The target was a Fido domain-containing protein, possibly a single domain of it, with this sequence: MPEGLTLAEVLELHDRQIARYGGSSGLREPGLLESALAQPTQELFGQARYPSVPAQAAAYLYFISRAHAFVDANKRTALNCALVWLALHGLRLTLTPDEVFDLTLQVAQGHFSLGEVIERFEGAT

The site was largely helical, with charged side chains around patches of aliphatic and aromatic ones. The starting binder was an antibody Fv: VH: QVQLVQSGAEVKKPGASVKVSCKASGYTSANYLTGWFRQAPGQGLEWIGDINTLRGHTNYNEIFKGKATMTADTSTNTAYMELSSLRSEDTAVYYCSRDFGFGSKPYWGQGTLVTVSS VL: DIQMTQRPDSLSASVGDRVTMSCKSSQSLGFLDPDFNALTWYQQKPGQPPKLLIYWARYRQSGVPDRFSGSGSGTDFTFTISSLQPEDIATYYCQNNLDIPLTFGQGTKVEIK

In silico complex, binder last:
Amino acid sequence: MPEGLTLAEVLELHDRQIARYGGSSGLREPGLLESALAQPTQELFGQARYPSVPAQAAAYLYFISRAHAFVDANKRTALNCALVWLALHGLRLTLTPDEVFDLTLQVAQGHFSLGEVIERFEGAT
Amino acid sequence: QVQLVQSGAEVKKPGASVKVSCKASGYTSANYLTGWFRQAPGQGLEWIGDINTLRGHTNYNEIFKGKATMTADTSTNTAYMELSSLRSEDTAVYYCSRDFGFGSKPYWGQGTLVTVSS
Amino acid sequence: DIQMTQRPDSLSASVGDRVTMSCKSSQSLGFLDPDFNALTWYQQKPGQPPKLLIYWARYRQSGVPDRFSGSGSGTDFTFTISSLQPEDIATYYCQNNLDIPLTFGQGTKVEIK
Repeated sequence: MPEGLTLAEVLELHDRQIARYGGSSGLREPGLLESALAQPTQELFGQARYPSVPAQAAAYLYFISRAHAFVDANKRTALNCALVWLALHGLRLTLTPDEVFDLTLQVAQGHFSLGEVIERFEGAT
Repeated sequence: QVQLVQSGAEVKKPGASVKVSCKASGYTSANYLTGWFRQAPGQGLEWIGDINTLRGHTNYNEIFKGKATMTADTSTNTAYMELSSLRSEDTAVYYCSRDFGFGSKPYWGQGTLVTVSS
Repeated sequence: DIQMTQRPDSLSASVGDRVTMSCKSSQSLGFLDPDFNALTWYQQKPGQPPKLLIYWARYRQSGVPDRFSGSGSGTDFTFTISSLQPEDIATYYCQNNLDIPLTFGQGTKVEIK
């Protein structure tokens, strides 16, 4: 059972996004990325802060996209991390790819709270 | 819903050029990867290349470099693929497709038949 | 370039049969310390564009019936229709989605007896 996505795994996903979709490579803020990766599997008072796998995936999307630690491809990397996390646990989103991308874009623009993203993920798994 | 509508069938002579268009509707962003594929009669699929509609970033299959040119117009949500120096073996159905994030293509145009007759 | 080979080229089966076909790549398609495989399956009916069925070797795209499944890893992959239906008459393609150039298998044509 993985305890969370590793920095190396996230960097590999980012590299694939740059290679296919373009943009400049680079990790400007490694500390911000590491902080974002710690959030989805965080425990508070011995309890999972995000107790469902869909909630953890939503947290990956939310925290990585908003940390903006890469030069480019922050949103696509965040989305891929969320989807990889669901897949590692035998889940998939029932949303269309365009619906997921539009959700990701609106999260980055500040149009959704984390709680709202969690509800969308839990309702679509 | 996302729909990709391609330009109509074309009949060309060898040595001519053709420009196929692929217009998207039902989507809110130009930051998608538009892929181009061909399928000769009775044959399998061949990947020509991909273009990021917003960024203009391209990846070409090496065998189509110098043959195919991909461009995009974000203001009309339309991608283009131009084929130059047409030969009879370029006769095929040409497809556009789109994806976000995975490279697998959930959205496809209806196809454009290009016929090159000597 | 990663070459993709499918077997068989064609098959005939009865409605309700379990149908299986294979796809082999010339290089491993593994990524993320090969927990995942960048292998895509498409269905194509005559006169229609391809339809995405399976991504990452084994995950069904939204709206794809449960009778379609994929499995395998590394260089060897299998696509299965658990109970063939009349509407499943099509050609099925596997596609390398790991590296450019993106490459397809030759296709497996499925017919009803």

Binder residues are marked VH or VL and numbered sequentially along each chain, while unmarked residues belong to the target. All structures and effects on binding described here were computed, and none was measured. Each round edited the best design so far, called the parent sequence, and was compared with it.

The first round made VH G101H, and computed binding went down sharply. The glycine in CDR-H3 had hydrogen bonded through its backbone to Q17, Y21 and N80. The histidine variant could not be placed reliably on the target, so the cause was uncertain, though a polar ring may have suited this spot poorly.

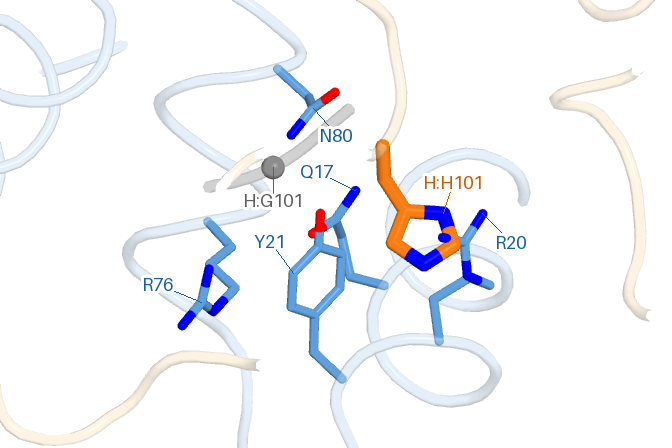
VH G101H overlaid on the parent's pose near Q17, Y21 and N80, with the old side chain gray, the new one orange and target residues blue. Here and below, any dashes link polar atoms that lie close in one sampled model; the text follows the consensus of the predictions, so the two can differ.

VH H57Y and VH F100P, made together in round two, came out behind in the prediction. The CDR-H2 tyrosine kept the histidine's contacts with Y21 and G22 and added R20. The CDR-H3 proline traded the phenylalanine's contact with target F101 for one with P97 and a backbone hydrogen bond to R76. Elsewhere, packing against D98, Y21 and L83 was lost, which may have outweighed the gains, but neither edit could be blamed individually.

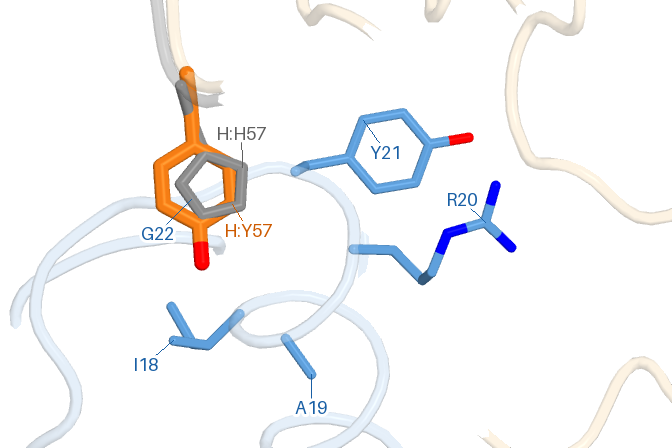
VH H57Y beside R20, Y21 and G22.

Round three paired VH G101Y with VH F102Q and came out far behind in the prediction. The parent's phenylalanine had rested on L83 and bonded to Y21 through its backbone, next to the glycine's hydrogen bonds. No dependable pose emerged for the variant. Putting polar glutamine against a leucine could have hurt, but its effect could not be separated from the tyrosine's.

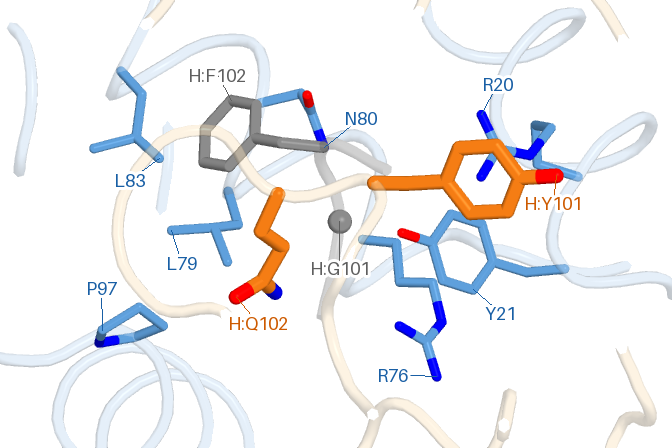
VH G101Y and VH F102Q overlaid on the parent's pose near Y21, N80 and L83.

With VL L32F in round four, computed binding dropped steeply. This CDR-L1 leucine had nestled among E9, E12, L13 and V84, with a backbone hydrogen bond to E12. The variant's placement was too uncertain to interpret, although a larger, rigid ring plausibly fitted badly where a branched chain had sat.

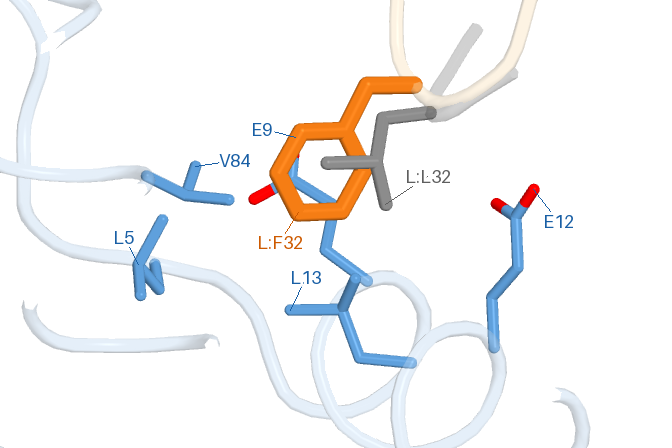
VL L32F among E9, E12, L13 and V84.

Round five tried VH N31D, which came out ahead in the prediction. The CDR-H1 asparagine had hydrogen bonded to R76 through both backbone and side chain. Aspartate kept the backbone bond and formed a salt bridge with the arginine. Adding a complementary charge with almost no change in shape probably explained the gain, despite a lost hydrogen bond from VH N59 to A19. The edit entered the parent sequence.

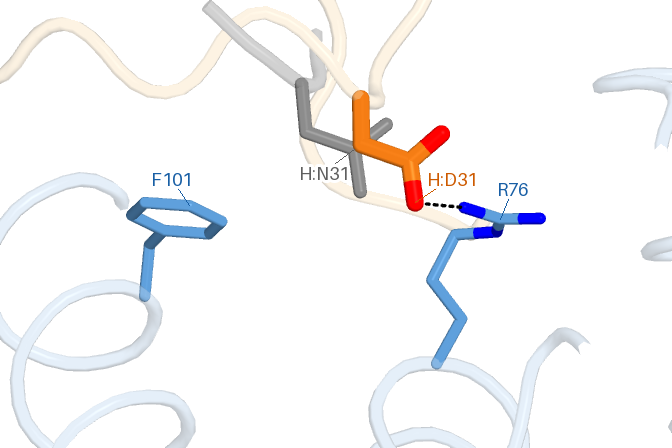
VH N31D near target R76 and F101.

Computed binding went up with VL D35K in round six. The CDR-L1 aspartate had only grazed L88, and in the starting design it had lain near the like-charged E9. Lysine formed a salt bridge with E9 and lay against L88, so its positive tip and long hydrocarbon stem both appeared useful. This edit was also kept.

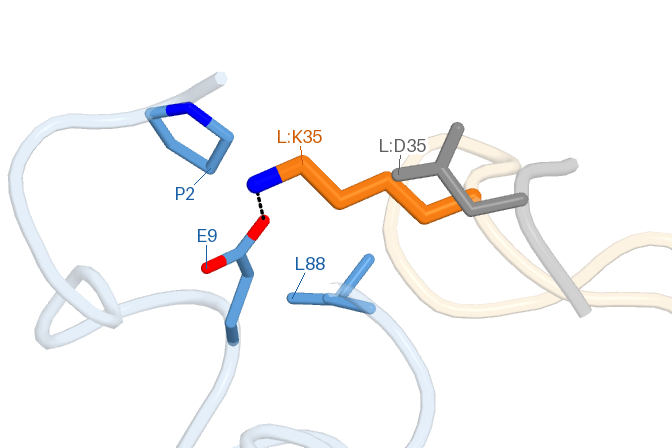
VL D35K beside E9 and L88.

Round seven combined VH F100P with VH G101Y, and the pair came out ahead in the prediction. Proline retained the contact with P97 that phenylalanine made in this parent, and added target F101 and a backbone hydrogen bond to R76. Tyrosine gave up glycine's backbone bond to Q17, kept those to Y21 and N80, and settled against L79, L83, P97, V100 and F101 of the target. VH R98 also gained a salt bridge with D98, while VH F102 left L83.

Covering that hydrophobic patch was a likely source of the gain, perhaps with proline shaping the loop to allow it. Each edit had earlier been part of a losing pair, with a different partner and parent, so context evidently mattered. Both were carried forward.

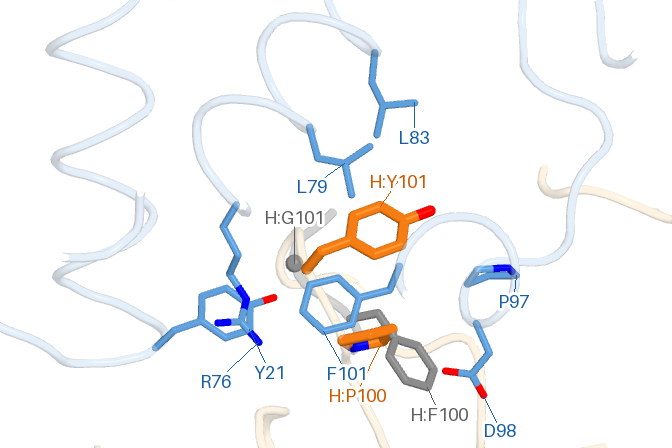
VH G101Y and VH F100P near target R76, L79, L83, P97 and F101.

VL A38Y, in round eight, sent computed binding far down. Alanine had just brushed R16, and tyrosine made only glancing contact with L13 and R16. Meanwhile, the parent's salt bridge from VH D31 to K75 disappeared, as did the backbone bond from VH Y101 to Y21. The added bulk may have shifted the binder while contributing little itself.

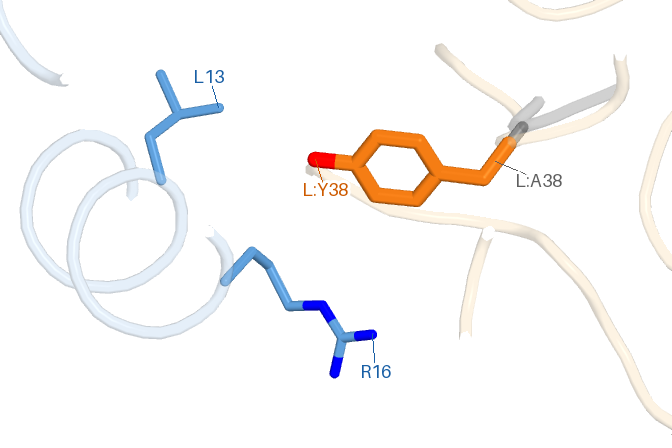
VL A38Y near L13 and R16.

In round nine, VH K105F left computed binding about level. Replacing the CDR-H3 lysine removed a positive charge near R20, but phenylalanine scarcely reached that arginine. VH D50 gained a salt bridge with R20, while hydrogen bonds to A19, Y21 and D98 were lost. These changes may have cancelled, and the lysine stayed.

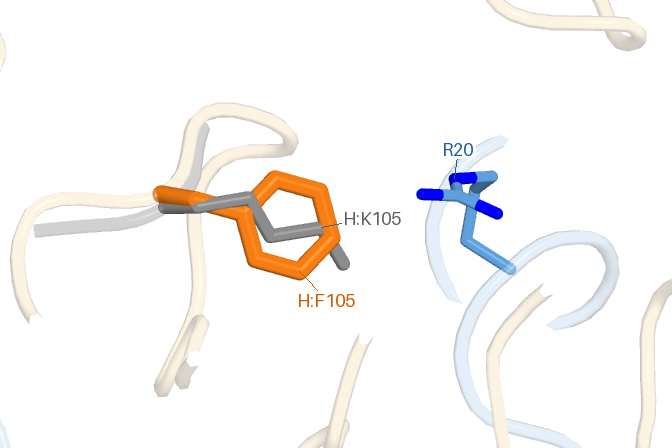
VH K105F next to R20.

Round ten joined VH G103D to VL A38Y and fell far behind in the prediction. The CDR-H3 aspartate formed a salt bridge with R16 but lacked glycine's backbone bonds to R20 and Y21. The tyrosine now pressed on R16, and VH D31 lost its bridge to K75 and its backbone bond to R76. Since VL A38Y alone had already caused a large predicted loss, the aspartate's share was unclear.

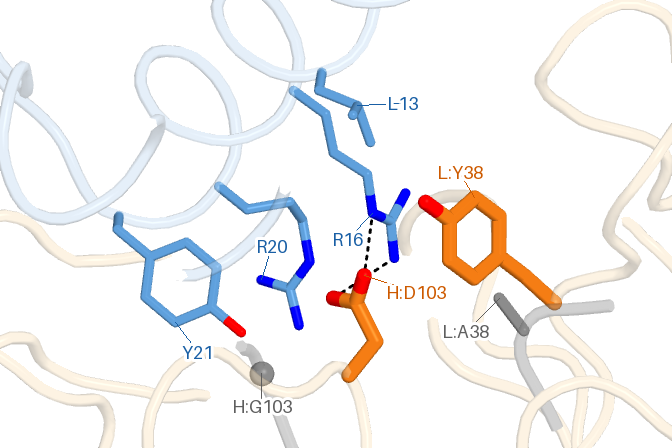
VH G103D and VL A38Y near R16, R20 and Y21.

Computed binding went down with VL N97S in round eleven. The CDR-L3 asparagine had held R20 through backbone and side-chain hydrogen bonds, whereas serine, probably too short, made little contact. New interactions with R16 and D98 apparently did not compensate for this or for the lost VH R98 salt bridge.

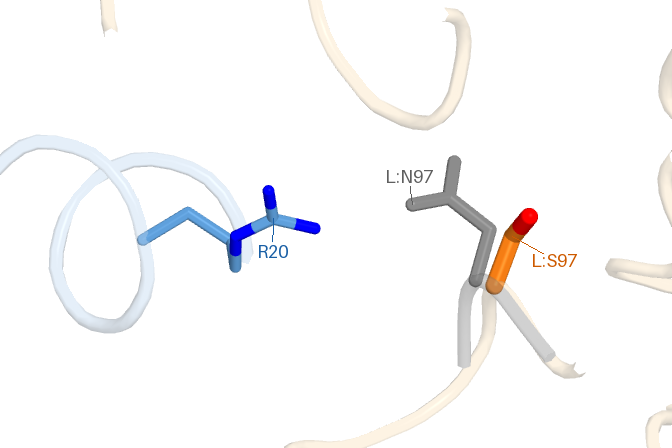
VL N97S beside R20.

VL L98K made no real difference to the prediction in round twelve and was not kept. Both residues bonded to R16 through the backbone, which suggested that the side chain mattered little at this CDR-L3 position. Contacts elsewhere shifted in both directions.

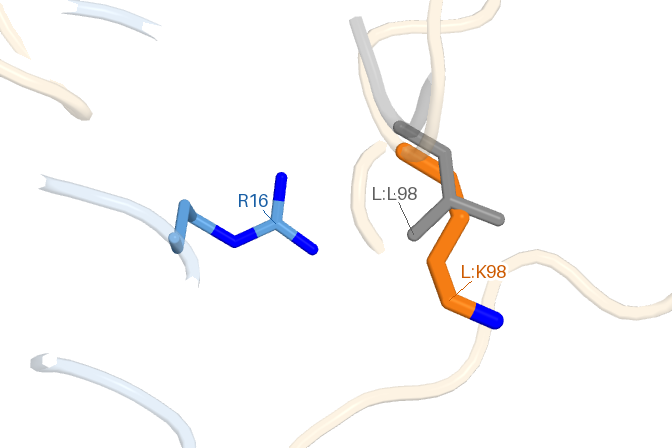
VL L98K next to R16.

Round thirteen tested VH Y101I, which came out behind in the prediction. Isoleucine kept the backbone bond to Y21 and the contact with L79, but lost the bond to N80 and the packing against target L83, P97, V100 and F101. Hydrophobicity alone seemed insufficient, and this single edit supported a role for tyrosine's broad ring in spanning the patch.

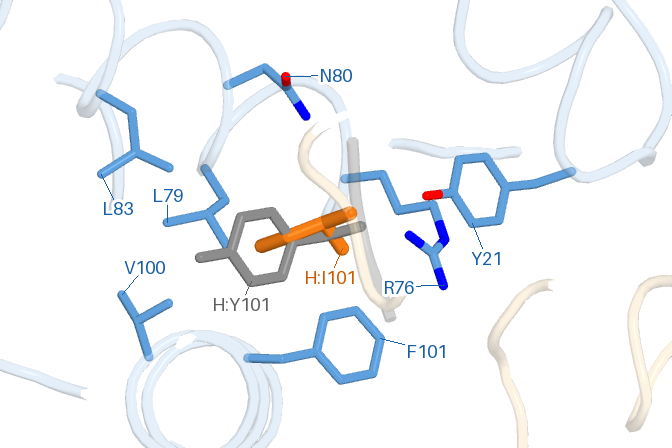
VH Y101I near target Y21, L79, N80, L83, V100 and F101.

VH S29Y with VH D99A lowered computed binding in round fourteen. Where the CDR-H1 serine had hardly met the target, tyrosine lay against F101, D102 and L105 and hydrogen bonded to D102. The CDR-H3 alanine, however, lost aspartate's hydrogen bond and close packing with Y21, and the VH D31 bridge to K75 also went. Those losses may have masked a useful tyrosine, but neither edit was tested alone.

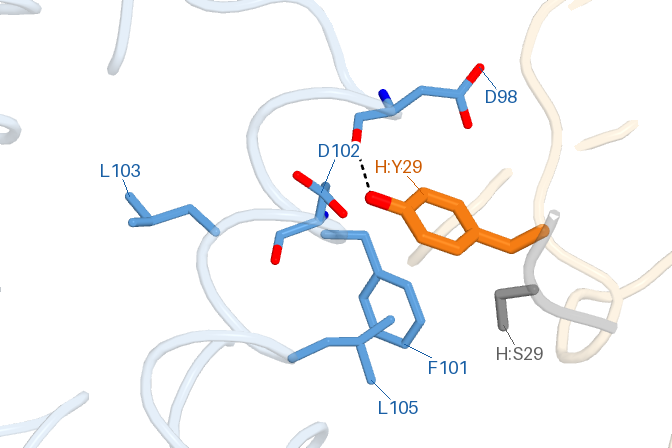
VH S29Y near target F101, D102 and L105.

In round fifteen, VH G103D and VL F36L together came out behind in the prediction. Aspartate bridged to R16 and R20, again without glycine's backbone bonds. The CDR-L1 leucine kept phenylalanine's contacts with V84 and L88 but no longer reached A87. The new salt bridges did not rescue the pair, and the loss could not be assigned to either edit.

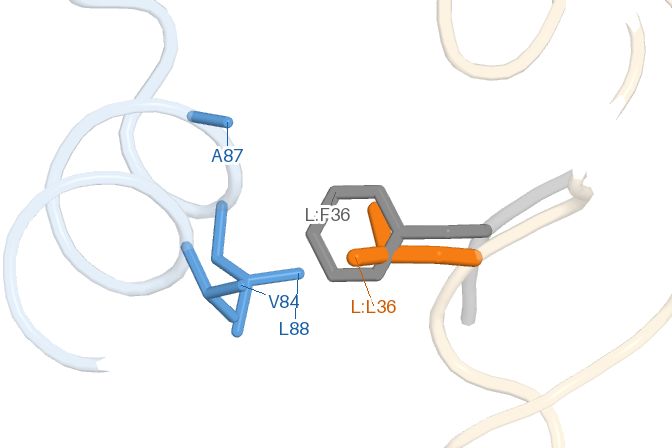
VL F36L against V84, A87 and L88.

The best design was the one from round seven, carrying VH N31D, VH F100P, VH G101Y and VL D35K. It came out far ahead of the start in the prediction, with a confidently modelled interface: VH: QVQLVQSGAEVKKPGASVKVSCKASGYTSADYLTGWFRQAPGQGLEWIGDINTLRGHTNYNEIFKGKATMTADTSTNTAYMELSSLRSEDTAVYYCSRDPYFGSKPYWGQGTLVTVSS VL: DIQMTQRPDSLSASVGDRVTMSCKSSQSLGFLDPKFNALTWYQQKPGQPPKLLIYWARYRQSGVPDRFSGSGSGTDFTFTISSLQPEDIATYYCQNNLDIPLTFGQGTKVEIK

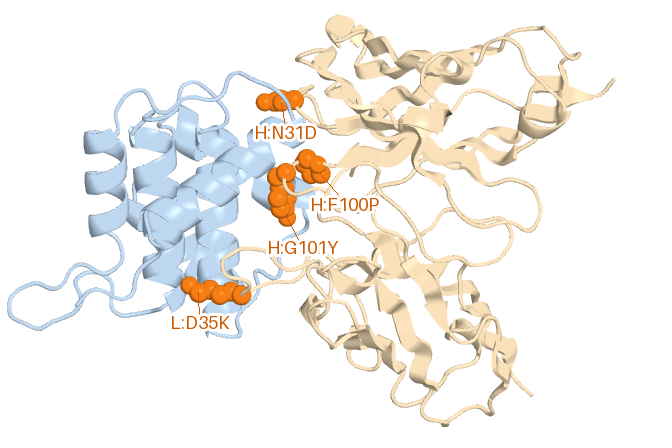
The whole final complex, with the target pale blue, the binder pale orange and the side chains that differ from the start as orange spheres.

For this target, the predictions favored a hydrophobic center flanked by matched charges. Tyrosine at VH 101, alongside proline at VH 100, covered the patch formed by target L79, L83, P97, V100 and F101. An acid at VH 31 met K75 and R76, and a lysine at VL 35 met E9 and L88. The preferred design also kept leucine at VL 32 beside L13 and V84, and asparagine at VL 97 to hold R20. Less firmly, since they were changed only in pairs, the results supported keeping VH D99, VH F102 and VH G103 for their hydrogen bonds to Y21, and VL F36 over V84, A87 and L88.

The predictions disfavored aromatic bulk at VL 32 and VL 38, serine at VL 97, and histidine or isoleucine at VH 101 in the settings tried. The edits at VH 105 and VL 98 offered no computed gain. Added salt bridges looked most useful where they preserved the backbone hydrogen bonds already in place.